Mutating a minibinder against a Microviridae nonstructural protein

The target is a nonstructural protein from unclassified Microviridae, or possibly one domain of it: MRVQLFSVFDTKSRIYLAPFVARSQVDATRQIASSFRDPQMKDTPVGQNPEDFELFLVGSFDDESGDMSVCKPTFVANLGNLRDDSRGSTVSS

The starting minibinder is: MSEEEERKRRRREEWLTKNMTIFIGYLRLARKLGNEELARLLARSARRFLKHYGKYMPEDHPVYREFKRVLAE

Modelled complex:
Amino acid sequence: MRVQLFSVFDTKSRIYLAPFVARSQVDATRQIASSFRDPQMKDTPVGQNPEDFELFLVGSFDDESGDMSVCKPTFVANLGNLRDDSRGSTVSS
Amino acid sequence: MSEEEERKRRRREEWLTKNMTIFIGYLRLARKLGNEELARLLARSARRFLKHYGKYMPEDHPVYREFKRVLAE
Repeated sequence: MRVQLFSVFDTKSRIYLAPFVARSQVDATRQIASSFRDPQMKDTPVGQNPEDFELFLVGSFDDESGDMSVCKPTFVANLGNLRDDSRGSTVSS
Repeated sequence: MSEEEERKRRRREEWLTKNMTIFIGYLRLARKLGNEELARLLARSARRFLKHYGKYMPEDHPVYREFKRVLAE
């Protein structure tokens, strides 16, 4: 099966974090958004300042052959936006 | 040091440990599969992670030691 590789980019340090796999960009964003519901996340660099982190598509990987295709990092989303808009600044109604 | 500062330090250490564990797992997988190109790219990314974040890890932390050892291979 061929899966997509993603990584979170720390815009302050300019490094990419450990990669992870997902079947699509939609799945990757769902994984990131759901991670913010984990209470342990609040004390991590990502949880503290999610707006400083960006999700990128960085390649694909075939888990049968080990074939890897690397691409120019393609912006997917800012993690601050993925955290959710329920922390909206003004009117939630 | 305050209780809050110690809690933040522990959570940061846990997060770093999770990232290091993932890098170790991918490096081992790439090596097991004989995918030398993937292993080199993963190792390069992991070394950059180590250079930037390693200062927050206790020197004797077992995952941190394993991470450094795997990268030295």

All structures and binding outcomes here are computed predictions, not measurements.

What does Y53P, in the binder's second helix, do to the starting design? It is predicted to weaken binding. Tyr53 hydrogen-bonds to target Asp10 and rests against target Ile15. Proline cannot make that hydrogen bond and tends to disrupt helices, so either effect could be responsible, although the variant cannot be placed reliably on the target. The starting design remains the current lead.

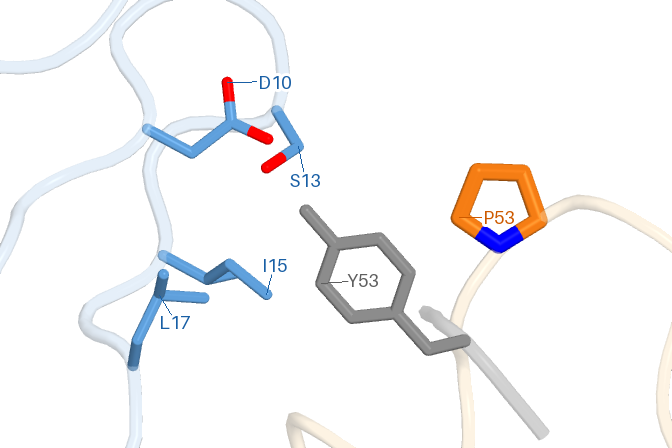
Y53P is overlaid on the earlier design's pose, with the old side chain gray, the new one orange, and target Asp10, Ser13, Ile15 and Leu17 blue. Throughout, dashed lines are the polar contacts of just the one model drawn; the text goes by what most predictions agree on, which may be fewer bonds.

How does the binder fare with F23Y in the first helix and L41M in the second? Predicted binding is reduced, and neither mutation is kept. Phe23 lies against target Leu17, Ala18 and Pro19, while Leu41 only grazes target Val70. The variant's contacts are uncertain, and this round alone cannot separate the two mutations.

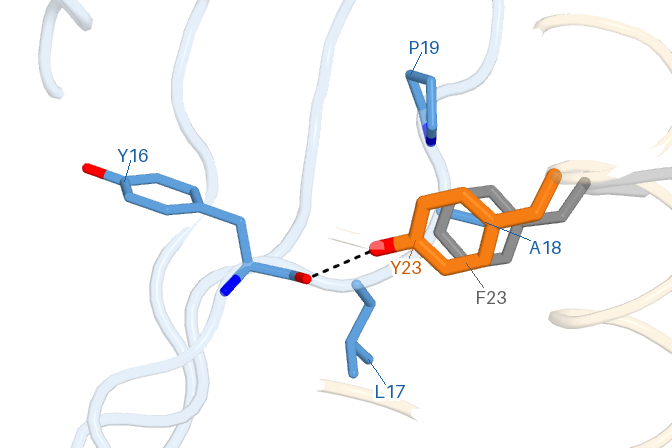
F23Y is shown with target Tyr16, Leu17, Ala18 and Pro19.

What follows from R12E, a charge reversal in the first helix? Predicted binding is about the same, so the current lead stands. Arg12 makes only marginal contact with target Asp43, which may be why its charge matters little here. Where Glu12 would sit is unclear.

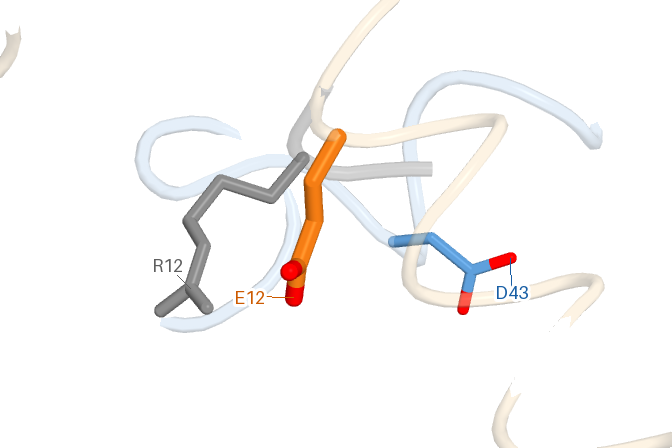
R12E is shown beside target Asp43.

What about the same reversal one position earlier, R11E? Predicted binding is essentially unchanged, and the mutation is set aside. Arg11 lies against target Gln40 and Asp43 and forms a salt bridge with the latter. The variant has no dependable modelled position, but glutamate cannot form that bridge, which suggests that the arginine brings little net benefit.

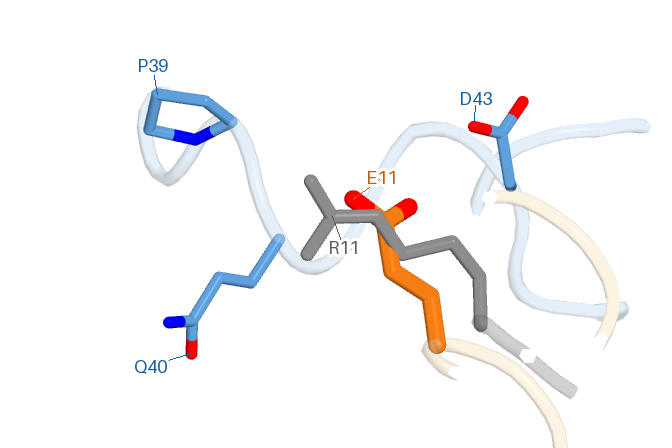
R11E appears with target Pro39, Gln40 and Asp43.

How does F23Y behave on its own? The variant is expected to be a weaker binder and is dropped. Tyrosine adds a hydroxyl to the ring that meets target Leu17, Ala18 and Pro19. Its new contacts cannot be assigned, but a polar group plausibly suits this nonpolar patch poorly. This mutation could account for the earlier pair's result, leaving the effect of L41M unknown.

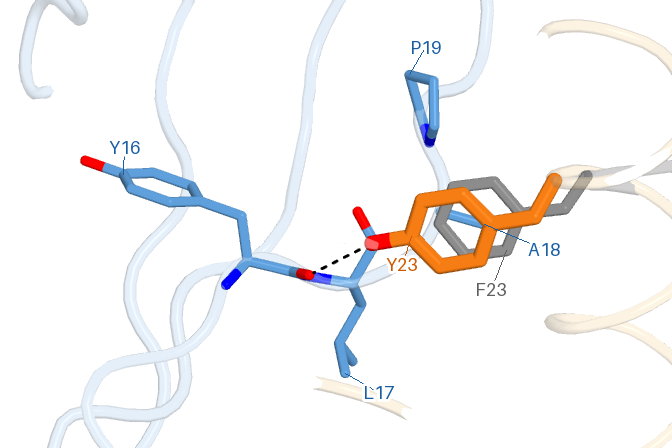
F23Y is drawn against target Tyr16, Leu17, Ala18 and Pro19.

What happens with R11A in the first helix? It is predicted to strengthen binding greatly, and the variant becomes the current lead. Ala11 still touches target Asp43, but the salt bridge and the contact with target Gln40 are gone, as is binder Leu29's contact with target Phe61. These losses do not explain the gain. Since arginine and glutamate fare alike here, one possibility is that a small, helix-favoring residue fits better than a longer one of either charge.

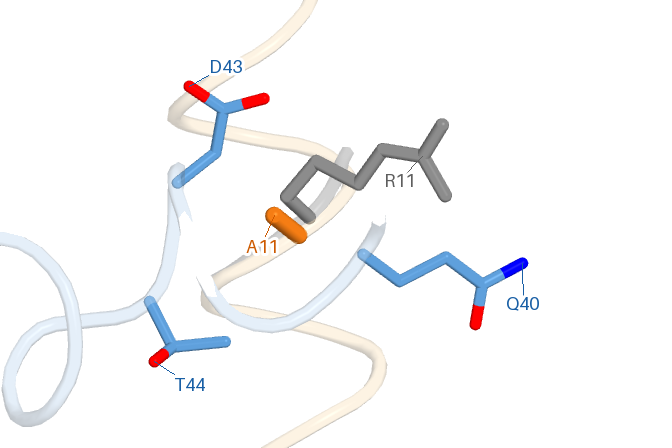
R11A is shown with target Gln40, Asp43 and Thr44.

Does R9A, in the same helix, make a difference? Predicted binding stays about level, and the mutation is not kept. Neither Arg9 nor Ala9 has a consistent contact with the target, which fits a position outside the interface.

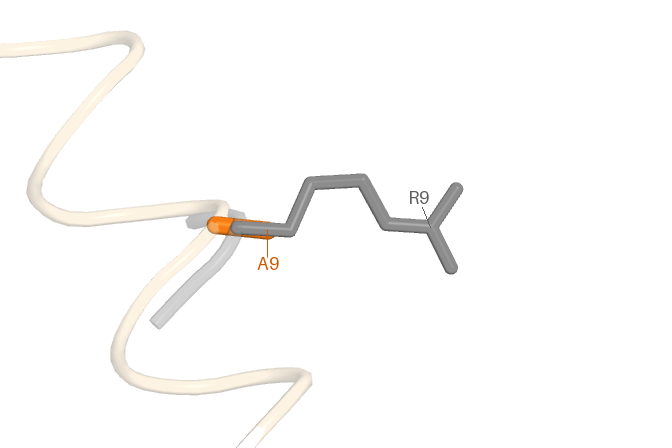
R9A is shown with no target residue near enough to draw.

What is the effect of N35F, in the loop between the binder's helices? It is predicted to weaken binding, so Asn35 stays. The asparagine only brushes target Met68, whereas phenylalanine settles against it, so the closer contact does not explain the result. Asparagine readily adopts backbone shapes found in turns, and the loop may need that more than a large nonpolar ring.

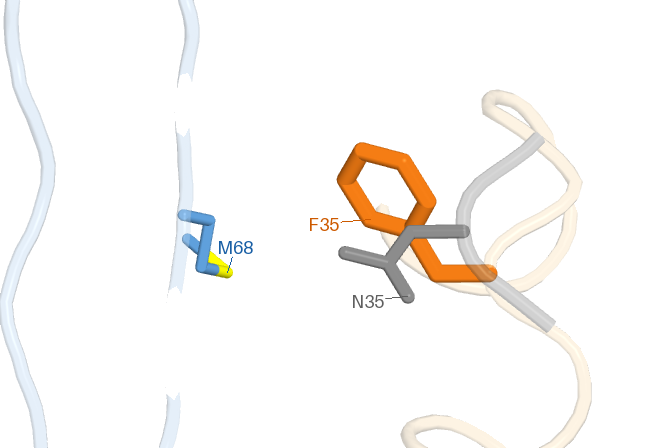
N35F is shown next to target Met68.

How do A11E and W15F act together in the first helix? Predicted binding is sharply reduced, and both are discarded. In the current lead, Ala11 touches target Asp43, and Trp15 spans target Leu17, Thr44, Pro45 and Val46. No reliable arrangement emerges for the variant. Glutamate gives up the favorable alanine and brings negative charge near target Asp43, while phenylalanine may cover less surface than tryptophan. Their shares of the loss cannot be separated.

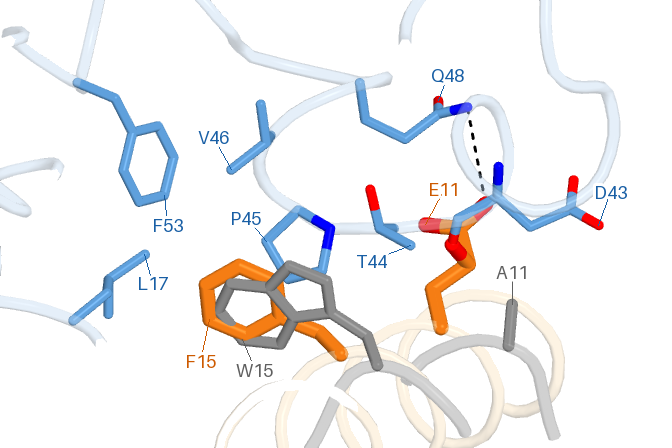
W15F and A11E appear with target residues including Leu17, Asp43, Thr44, Pro45 and Val46.

What comes of E14P, also in the first helix? The result is expected to be a weaker binder, and the current lead is retained. Both glutamate and proline barely reach target Gln40, so the contacts offer no explanation. Proline lacks the backbone hydrogen needed for helical bonding and may distort the helix right beside binder Trp15.

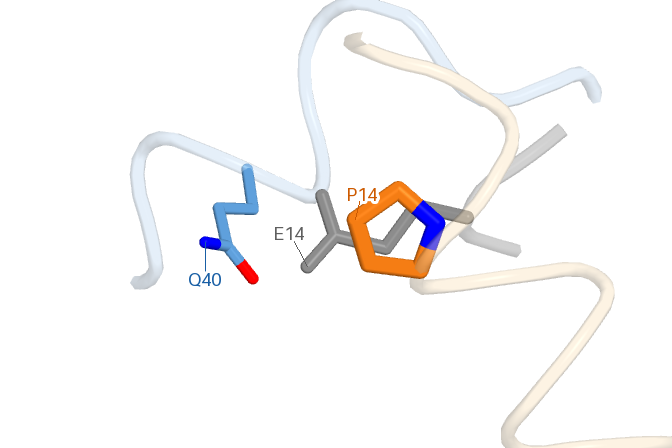
E14P is drawn with target Gln40.

How does Y26F, which removes a hydroxyl from the first helix, turn out? Predicted binding is improved, and Y26F joins R11A in the current lead. Tyr26 rests on target Pro19, while Phe26 also reaches target Leu5 and Met68. Nearby, binder Ile22 gains contact with target Pro19, and binder Leu29 with target Met68. Without its hydroxyl, the ring probably sits more snugly in this nonpolar patch.

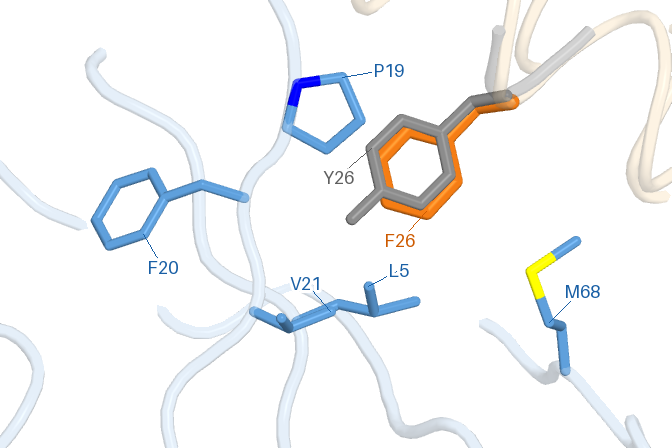
Y26F is shown among target Leu5, Pro19, Phe20, Val21 and Met68.

What does H52K in the second helix do? It is predicted to weaken binding and is not carried forward. Lysine lies against target Ser13 and Ile15 just as histidine does, and binder Tyr53 even gains a contact with target Pro45. The contacts leave the loss unexplained, though a compact ring may suit this spot better than a flexible, charged chain.

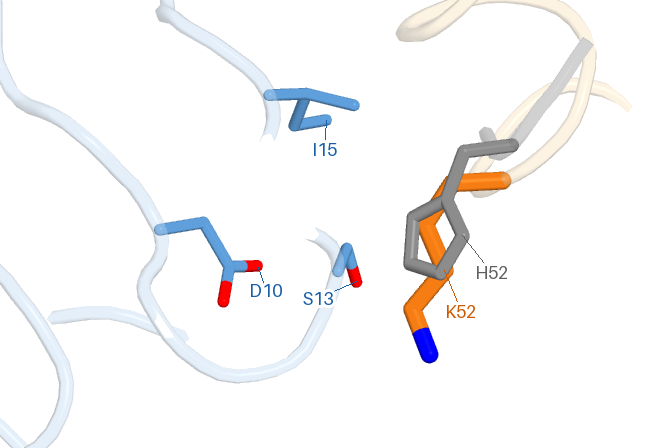
H52K appears with target Asp10, Ser13 and Ile15.

What if I22V in the first helix is combined with L42A in the second? Predicted binding is greatly reduced, so the pair is dropped. Val22 keeps isoleucine's contact with target Ala18 but not with Pro19, and Ala42 loses leucine's light touch on that same proline. Binder Asn35 also loses a hydrogen bond to the backbone of target Met68, and binder Leu41 leaves target Val70, although binder Tyr53 picks up target Leu17. Shrinking both side chains may shift how the helices sit, but neither mutation can be singled out.

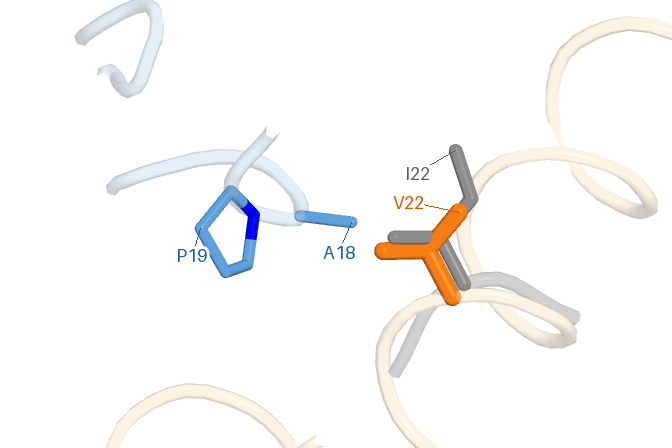
I22V is shown with target Ala18 and Pro19.

How does the current lead respond to R12N in the first helix? The variant is expected to be a weaker binder and is set aside. Arg12 now rests against target Pro45, whereas the shorter asparagine only skims target Asp43 and Pro45. Arg12 lacks that proline contact in the starting design, which could explain why R12E makes little difference there while R12N carries a cost here.

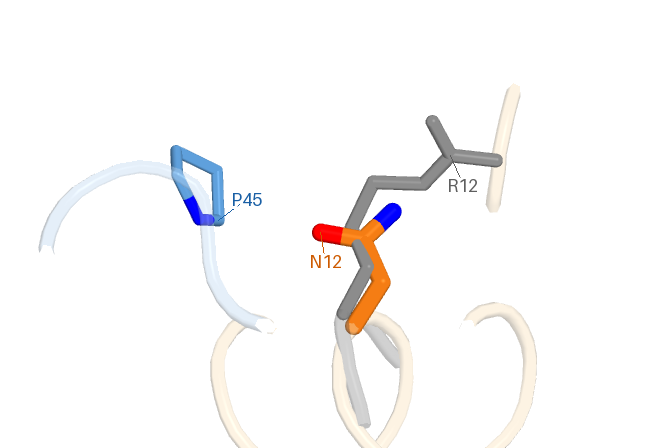
R12N is shown beside target Pro45.

Does the charge reversal E14K, in the first helix, matter? Predicted binding hardly moves, and Glu14 stays. Glutamate has no persistent target contact in the current lead, and lysine only just reaches target Gln40. Tolerance of either charge supports the idea that proline's cost at this position comes from the backbone.

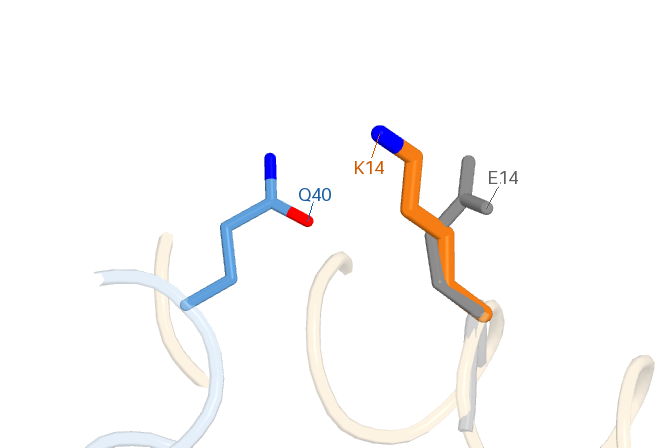
E14K is drawn with target Gln40.

What results from F26A in the first helix? It is predicted to weaken binding severely, so Phe26 is retained. The ring's contacts with target Leu5, Pro19 and Met68 disappear, and alanine makes no lasting ones of its own. Binder Ile22, Leu29 and Leu33 also lose touch with target Pro19, Met68 and Gly66, respectively. With phenylalanine ahead of both tyrosine and alanine, this position appears to need nonpolar bulk that helps seat its neighbors.

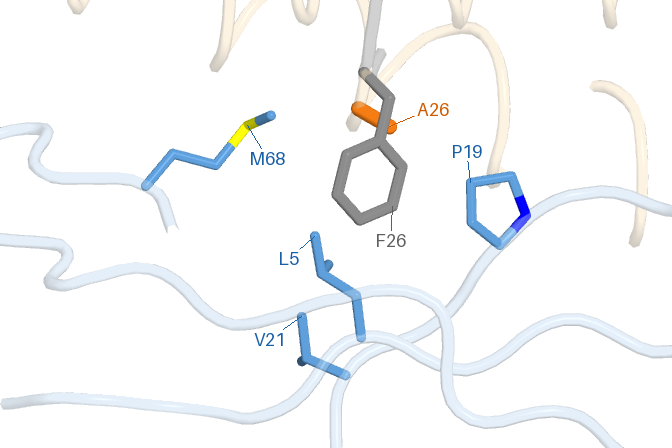
F26A is shown among target Leu5, Pro19, Val21 and Met68.

What do R7E in the first helix and L38I in the second do together? Predicted binding is greatly improved, and both enter the current lead. Glu7 trades arginine's salt bridge with target Asp43 for a glancing contact. Leu38 touches only target Met68, whereas Ile38 lies along target Met68, Ser69 and Val70. Binder Phe26 also gains target Phe61, and binder Leu29 gains target Gly66. A better fit of isoleucine's branched shape along this strand is plausible, but neither mutation is tested alone, so the credit belongs to the pair.

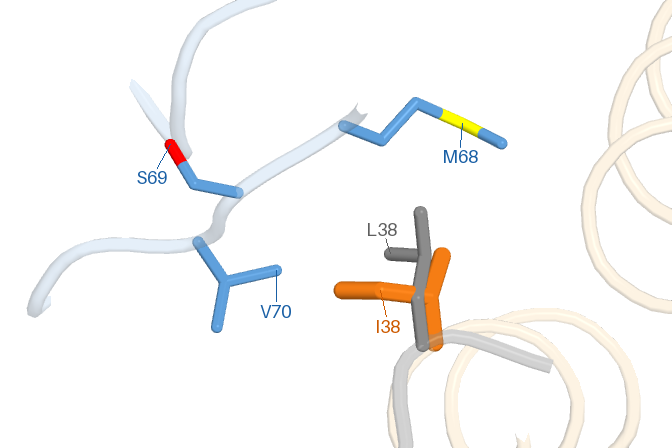
L38I appears with target Met68, Ser69 and Val70.

The best design overall carries R7E, R11A, Y26F and L38I. It is expected to be a far stronger binder than the starting design, and its interface is modelled with confidence.

Its sequence is: MSEEEEEKRRAREEWLTKNMTIFIGFLRLARKLGNEEIARLLARSARRFLKHYGKYMPEDHPVYREFKRVLAE

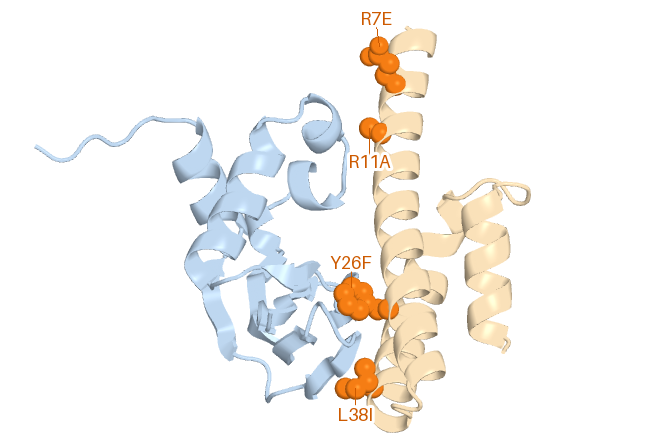
The whole final complex shows the target in pale blue and the binder in pale orange, with side chains that differ from the start as orange spheres.

Against this target, the predictions favor a binder with a closely fitted nonpolar face. At its center, binder Ile22, Phe23 and Phe26 gather around target Pro19, with Phe26 extending to target Leu5, Phe61 and Met68. Phenylalanine is preferred to tyrosine at both ring positions. Binder Leu29, Leu33, Ile38 and Leu41 continue this face with aliphatic side chains around target Gly66, Met68 and Val70, while the large ring of binder Trp15 covers target Leu17 and Thr44 to Val46. Support for Trp15, Ile22 and Ile38 comes from contacts and paired mutations only.

Polar contacts complete the modelled interface. Binder Asn19 and Asn35 hydrogen-bond to the target backbone at Ala18 and Met68, binder Tyr53 bonds to target Asp10, and histidine is preferred to lysine at binder position 52. Salt bridges to target Asp43 appear dispensable, and binder position 11 does best with a small alanine. The predictions argue against prolines in the helices, phenylalanine at loop position 35, asparagine in place of Arg12, and, most strongly, removing the ring at position 26, shrinking Ile22 and Leu42 together, or combining A11E with W15F.